The target is a plastocyanin-like domain-containing protein from Flavobacteriaceae. Its binding site combines an extended stretch near the N-terminus with neighbouring strands, loops and a short helical segment, offering exposed backbone, hydrophobic patches and charged side chains.

Target sequence: MKKNFSSNELLIPVELDQGIALRASDLVNVTVTPAFNYSFTTMTKGAIQHLDRNYTYDNIPEVLEGGLLFQGIHRPPKGTSIRLEVRKPATVYFFFHSRVDGGYSQIFAGLPAWKKHDQAPQYDVKNGDHGLDMTMYFMHVDPGSYSIPATTADRACFSIVFQEH

Starting binder sequence: GERQLASLTIGGYTFTVFRLPDDDPNEATLKIRVVSPAGTSSLKQTFELDDDDEDGAGNPEDNKRAQTQLIAKRQFRAAIQNYLAQ

Here is the predicted structure of the unmutated complex.
């Protein structure tokens, strides 16, 4: 595959990871409305939380380790909704800030298929200083389509991990 | 007008990231344009910049500029990675 790259201001050529791209496409399709660009990576200590910040995950519950991490944006707009097309049996972990949650606590309280987990990851903001506490929900899924309702406030910071069974 | 930051052509697709003018100095508006055999699409998004002092010494304007470059790079990469997932 031939590539032609040019840059006026970005200093480093884009490094692509075909392995993670194939893993993601084999497991799930995530549709966010309104749309924003997102990425996937492996969930482990040091993984970037959101593409528009340098916060990294720390103190990760064992159930998340090695999973497929959805990396979105730090402050999605009010009304953001999510559709998951899952292609293999998996556990979906959804986590968000315990405070300033964009309505997610109320949303998940109304979704009986989702269960609250007793742990959530932490993230480093700067030099080992941890950020806001997080709340995590999970659901065991078969292949199919799943929806998370629209948020009721701005800045509904969320992350998702997919663990293939 | 818009300012092109980078462009990549791969597999018959051309990805371009632009910075658009902002009225708010604490925001950066970016556009990703994808040109393909099927046509052209664009995604525009405004990002709130963090004014945190990087490594304890930088001035806010240099930090915001560096953050905008990082966001642009990551947004560009994400758009291309999603092409590879198809």
């Amino acid at each position: 595959m031939k590539k032609n790259f040019s840059s006026n201001e970005l200093l480093i050529p884009v490094e692509l990871d075909q392995g993670i791209a194939l893993r993601a496409s084999d497991l799930v399709n995530v549709t966010v409305t309104p749309a924003f660009n997102y990425s996937f990576t492996t969930m482990t200590k040091g993984a970037i939380q959101h593409l528009d910040r340098n916060y990294t995950y720390d103190n990760i519950p064992e159930v998340l380790e090695g999973g497929l991490l959805f990396q979105g944006i730090h402050r999605p707009p009010k009304g953001t909704s999510i559709r998951l097309e899952v292609r293999k049996p998996a556990t979906v972990y959804f986590f968000f800030h315990s405070r300033v949650d964009g309505g997610y606590s109320q949303i998940f309280a109304g979704l009986p298929a989702w269960k609250k987990h007793d742990q959530a990851p932490q993230y480093d903001v700067k030099n080992g200083d941890h950020g806001l506490d997080m709340t995590m929900y999970f659901m065991h899924v078969d292949p199919g389509s799943y929806s998370i309702p629209a948020t009721t406030a701005d800045r509904a910071c969320f992350s998702i991990v997919f663990q293939e069974h | 007008g818009e300012r092109q930051l980078a462009s990549l052509t791969i597999g018959g697709y051309t990805f371009t990231v632009f910075r658009l003018p902002d009225d708010d100095p604490n925001e950066a508006t970016l556009k990703i344009r994808v040109v393909s055999p099927a046509g052209t699409s664009s995604l525009k998004q405004t990002f709130e910049l963090d004014d945190d002092d990087e490594d304890g010494a930088g001035n806010p304007e240099d930090n915001k500029r560096a953050q905008t470059q990082l966001i642009a790079k990551r947004q560009f990469r994400a758009a291309i990675q999603n092409y590879l997932a198809q």

All structures and binding effects described here come from computation, not from experiment. The binder, an 86-residue miniprotein, meets the site with its first strand, fourth strand and helix. Each variant mutates the binder and is compared with the parent sequence, the best design up to that point.

## Variant 1: Gln45→Met

Gln45→Met, in the fourth strand, is predicted to be harmful. Glutamine rests against target Ile73, whereas methionine lies against target Phe36, and some first-strand contacts disappear. Exchanging an amide for a hydrophobic side chain apparently does not repay the lost contacts.

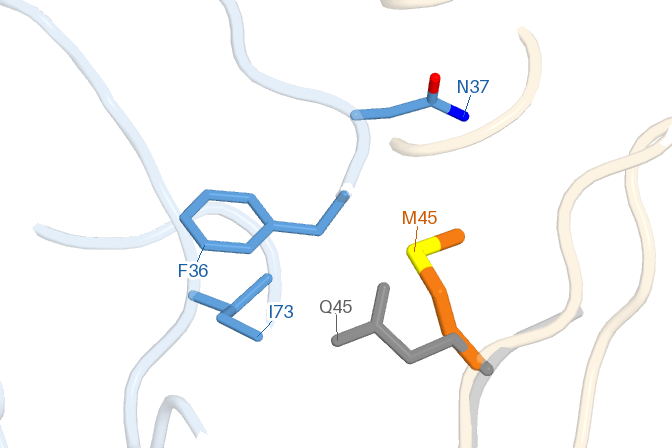
Gln45→Met with target Phe36, Asn37 and Ile73, showing the old side chain in gray, the new one in orange and target residues in blue. In every panel, a dashed line is a polar contact in that particular model; only those that persist from model to model count as bonds in the text.

## Variant 2: Arg77→Glu

The helix mutation Arg77→Glu is predicted to be tolerated, with no clear gain. Glutamate keeps the hydrogen bond to the backbone of target Glu15, but loses contact with target Val14 and brings like charges together. The retained bond may matter more than charge. The parent sequence is kept.

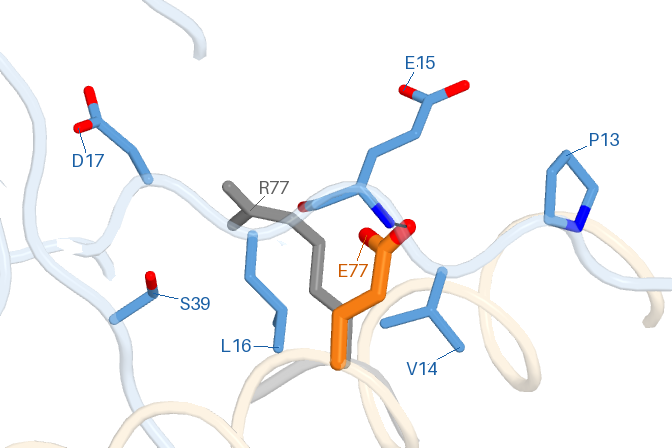
Arg77→Glu with target residues Pro13 to Asp17 and Ser39.

## Variant 3: Ile71→Val

Shortening a helix side chain with Ile71→Val is expected to hurt greatly. Both residues touch target Asp52. Elsewhere, contacts form with target Asn37 and Ser39 while some along the first strand lapse. These changes do not explain so large a penalty for removing one carbon.

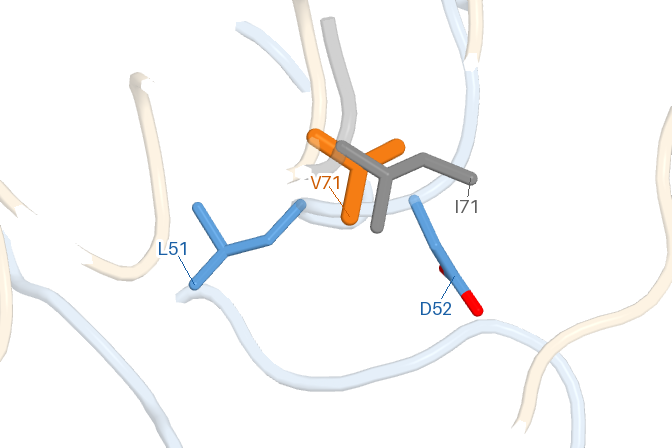
Ile71→Val with target Leu51 and Asp52.

## Variant 4: Phe47→Tyr

Phe47→Tyr, in the fourth strand, is predicted to destabilize the complex. Either ring lies against target Asp52, and the added hydroxyl finds no hydrogen-bond partner on the target. It may be costly to bury, and a new contact between binder Asp55 and target Lys126 does not compensate.

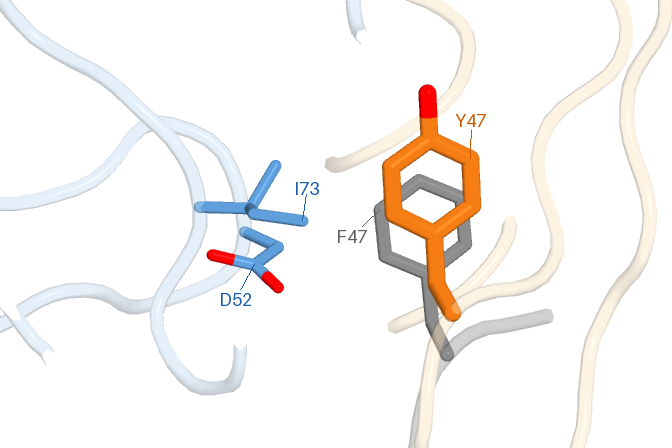
Phe47→Tyr with target Asp52 and Ile73.

## Variant 5: Glu48→Gln

Neutralizing the next strand position with Glu48→Gln is predicted to be damaging. Glutamine preserves the backbone hydrogen bond to target Arg53 and the packing against target Arg75, but the salt bridges to target Arg75 and Arg155 vanish. Since the side chains are similar in shape, the negative charge is probably what counts.

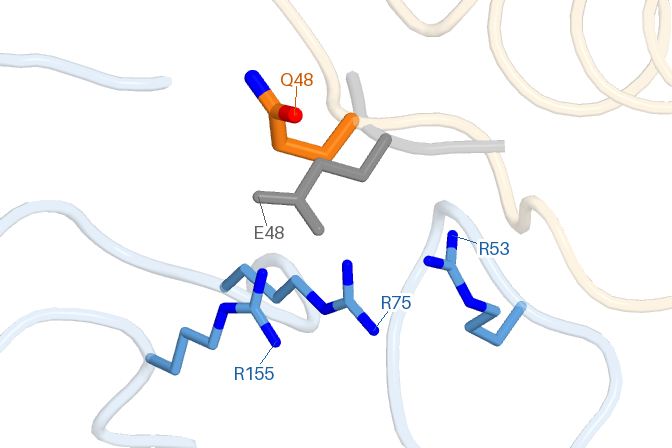
Glu48→Gln with target Arg53, Arg75 and Arg155.

## Variant 6: Gln4→Glu

In the first strand, Gln4→Glu is predicted to be harmless but brings no benefit. The backbone hydrogen bond from this position to target Asn8 disappears, and glutamate only grazes target Glu9. This end of the strand seems to contribute little, and the mutation is not retained.

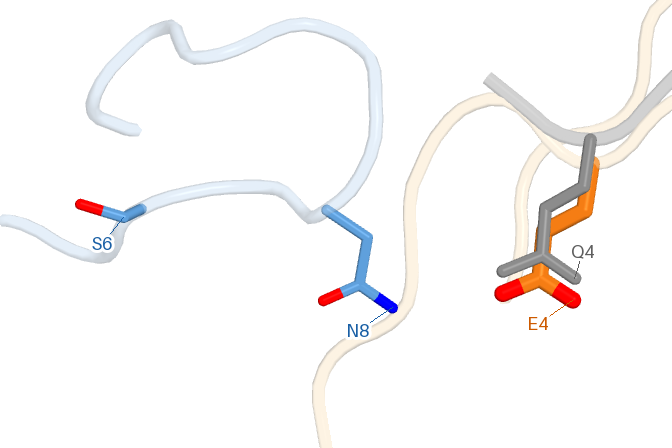
Gln4→Glu with target Ser6 and Asn8.

## Variant 7: Ser7→Arg

Ser7→Arg, further along that strand, is expected neither to help nor to hurt. Serine pairs backbone to backbone with target Ser6, while arginine has no lasting target contact. Binder Leu5 also loses backbone pairing, suggesting that these bonds are dispensable. The parent sequence stands.

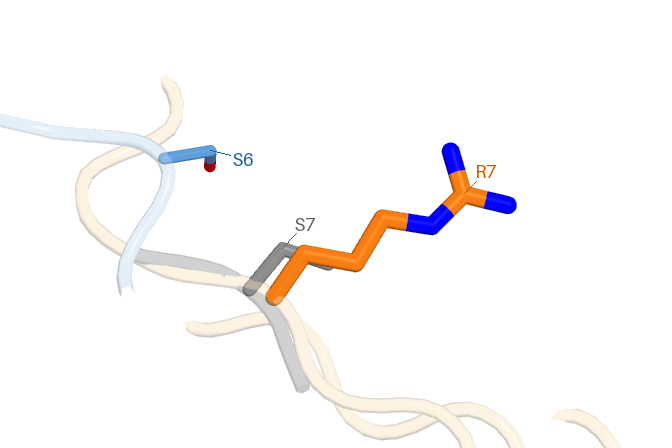
Ser7→Arg with target Ser6.

## Variant 8: Ile71→Leu

Ile71→Leu is predicted to be severely damaging. Leucine still touches target Asp52, and other binder residues gain contacts with target Asn37 and Ile73, so the contacts again offer little explanation. Taken with the valine result, this suggests that both the size and the branching of isoleucine matter, perhaps for seating the helix.

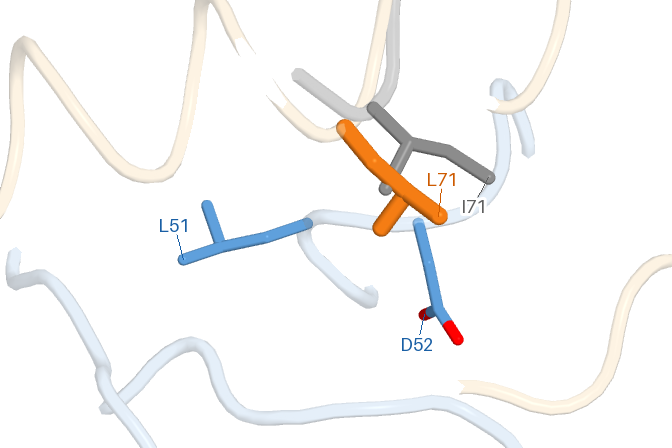
Ile71→Leu with target Leu51 and Asp52.

## Variant 9: Ala78→Asp

The helix mutation Ala78→Asp is predicted to be very harmful. Alanine lightly touches target Asn37, Tyr38, Ser39 and Leu51, whereas the aspartate variant cannot be placed reliably on the target. Its contacts are therefore unknown, but a larger, charged group probably fits poorly in this enclosed space.

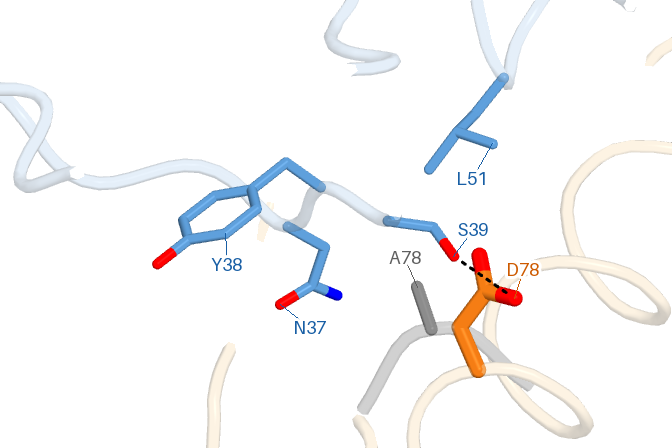
Ala78→Asp with target Asn37, Tyr38, Ser39 and Leu51.

## Variant 10: Leu5→Ala

Trimming the first strand with Leu5→Ala is expected to hurt. Leucine lies against target Glu9, and its backbone bonds to target Ser7, Asn8 and Glu9. Alanine maintains none of these contacts. The larger side chain may supply packing that keeps the strand in place.

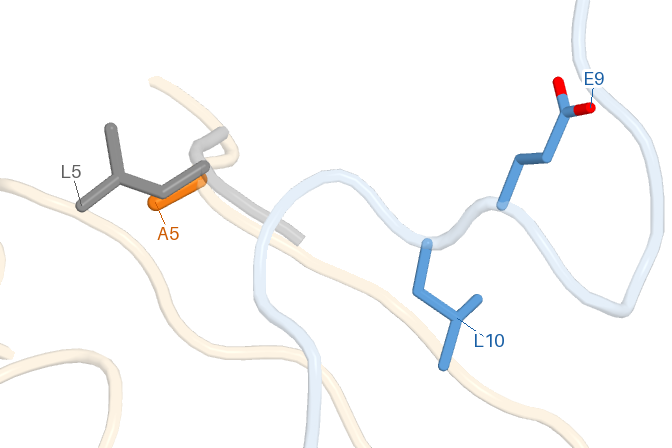
Leu5→Ala with target Glu9 and Leu10.

## Variant 11: Leu8→Ser

Leu8→Ser, also in the first strand, is predicted to destabilize the complex. Leucine covers target Phe5, while serine makes no persistent contact. A small polar side chain presumably leaves this aromatic ring without a hydrophobic partner.

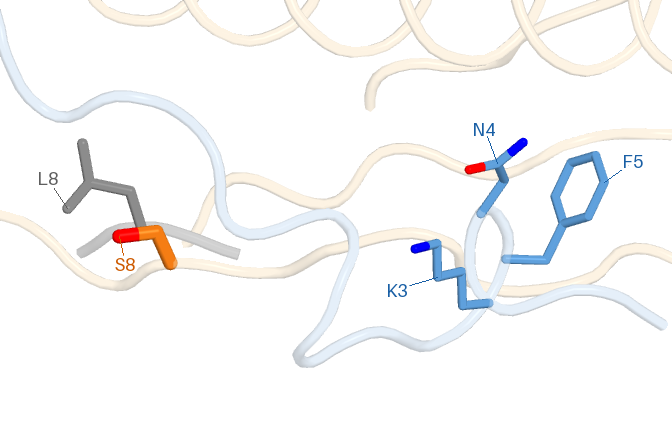
Leu8→Ser with target Lys3, Asn4 and Phe5.

## Variant 12: Leu84→Arg

Near the end of the helix, Leu84→Arg is predicted to be harmful. Leucine brushes target Leu16, and arginine only skims target Leu16 and Gln18. The binder also shifts on the target, and binder Arg3 loses its salt bridge to target Glu9. A long, charged side chain may suit this hydrophobic neighbourhood poorly.

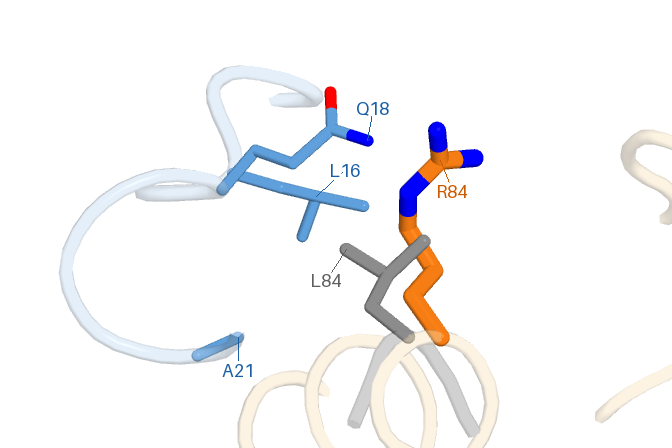
Leu84→Arg with target Leu16, Gln18 and Ala21.

## Variant 13: Leu70→Met

Leu70→Met, in the helix, is predicted to be advantageous. Leucine scarcely reaches target Asn54, whereas methionine settles against target Arg53, plausibly because its flexible, unbranched chain can lie along the arginine. Binder Leu5 gains backbone pairing with target Leu10, while several other first-strand contacts lapse. This variant becomes the parent sequence.

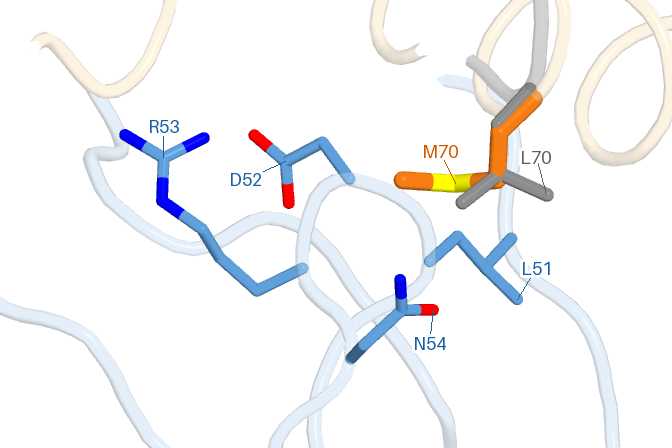
Leu70→Met with target Leu51, Asp52, Arg53 and Asn54.

## Variant 14: Asn82→Lys

The helix mutation Asn82→Lys is predicted to stabilize the complex. Asparagine donates a hydrogen bond to the backbone of target Tyr38, a residue that lysine only grazes, so local contacts do not explain the gain. The benefit may be indirect: binder Leu84 now packs against target Leu16, and the backbone of binder Glu54 bonds to target Lys126. Lys82 joins Met70 in the parent sequence.

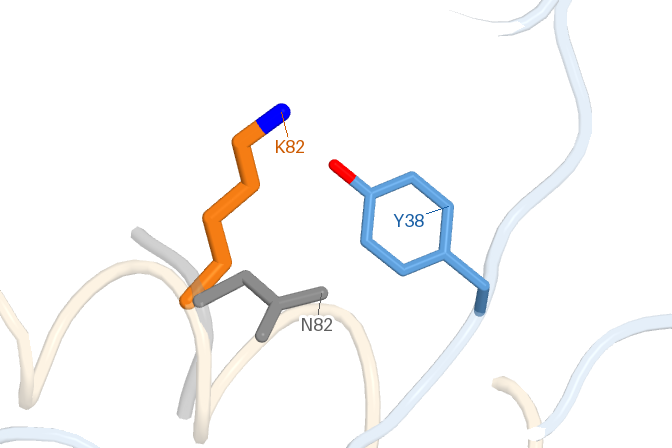
Asn82→Lys with target Tyr38.

## Variant 15: Val17→Ile

Val17→Ile, in the second strand, is predicted to be tolerated without improving the design. Neither residue stays in contact with the target, so the extra carbon probably adds nothing to the interface. The bond between binder Glu54 and target Lys126 disappears at no evident cost. Valine is kept.

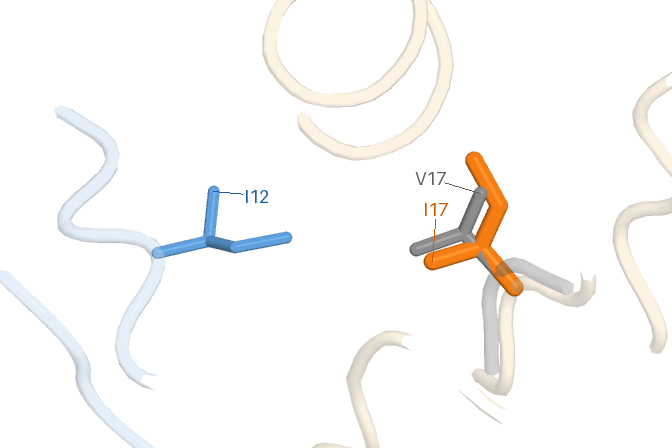
Val17→Ile with target Ile12.

## Variant 16: Gln4→Glu

On the updated parent sequence, Gln4→Glu is again predicted to be harmless and no more. Glutamine now only brushes target Glu9, and glutamate has no stable contact. Both backgrounds suggest that this position is indifferent to the added charge, and glutamine stays.

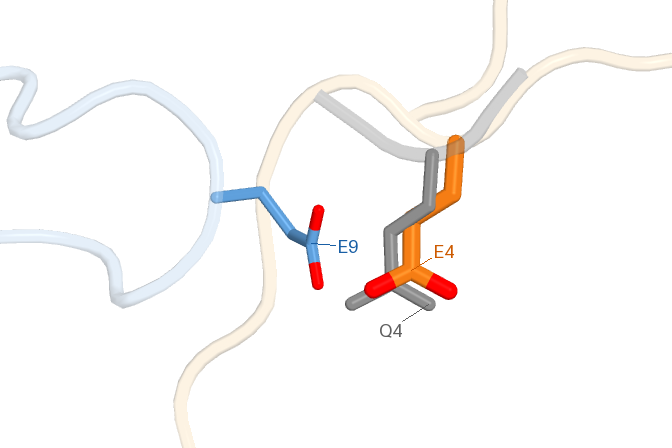
Gln4→Glu with target Glu9.

## Variant 17: Arg3→Ile

Arg3→Ile, in the first strand, is expected to make no real difference. The starting design's salt bridge from Arg3 to target Glu9 is already absent in the parent sequence, and isoleucine makes no regular contact either. With apparently little to lose or gain here, the parent sequence is unchanged.

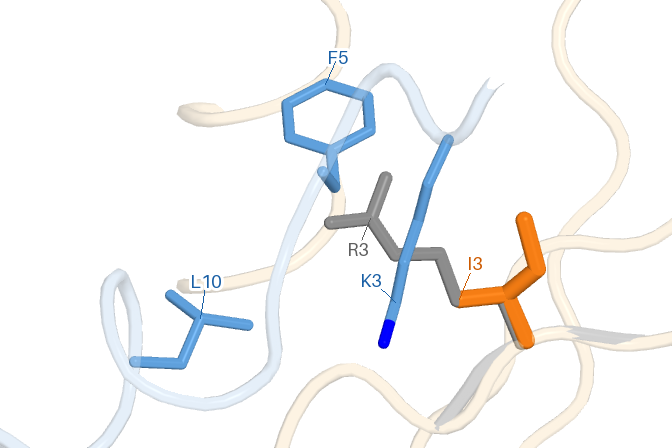
Arg3→Ile with target Lys3, Phe5 and Leu10.

## The final design

The best design is variant 14, carrying Leu70→Met and Asn82→Lys. It is predicted to bind far better than the starting design, and its interface is modelled with confidence.

Final binder sequence: GERQLASLTIGGYTFTVFRLPDDDPNEATLKIRVVSPAGTSSLKQTFELDDDDEDGAGNPEDNKRAQTQMIAKRQFRAAIQKYLAQ

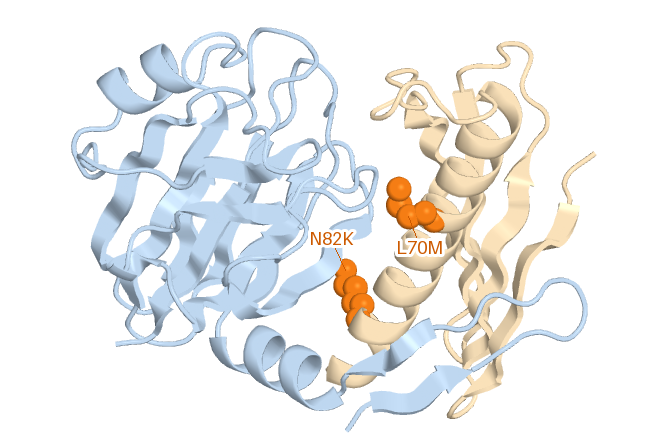
The final complex, with the target in pale blue, the binder in pale orange and side chains that differ from the start as orange spheres.

## What the target wants from a binder

The predictions favor a helix fitted closely to the target, with flexible methionine at binder position 70 against target Arg53, isoleucine at 71 against target Asp52, and small, uncharged alanine at 78. They prefer lysine to asparagine at 82, for unclear reasons, and leucine to arginine at 84, beside target Leu16. Binder Arg74 also bonds to target Leu51, Arg53 and Asn54, and binder Ile80 and Gln81 lie against target Leu16, although no variant tests these positions.

In the strands, the predictions favor a negative charge at binder position 48 facing target Arg75 and Arg155, phenylalanine over tyrosine at 47, and glutamine over methionine at 45. Leucines at 5 and 8 provide hydrophobic partners for target Leu10 and Phe5. Binder positions 3, 4, 7, 17 and 77 tolerate the substitutions tried.

The changes to avoid most, according to the predictions, are valine or leucine at 71 and aspartate at 78, followed by others such as neutralizing Glu48 or shrinking the first-strand leucines.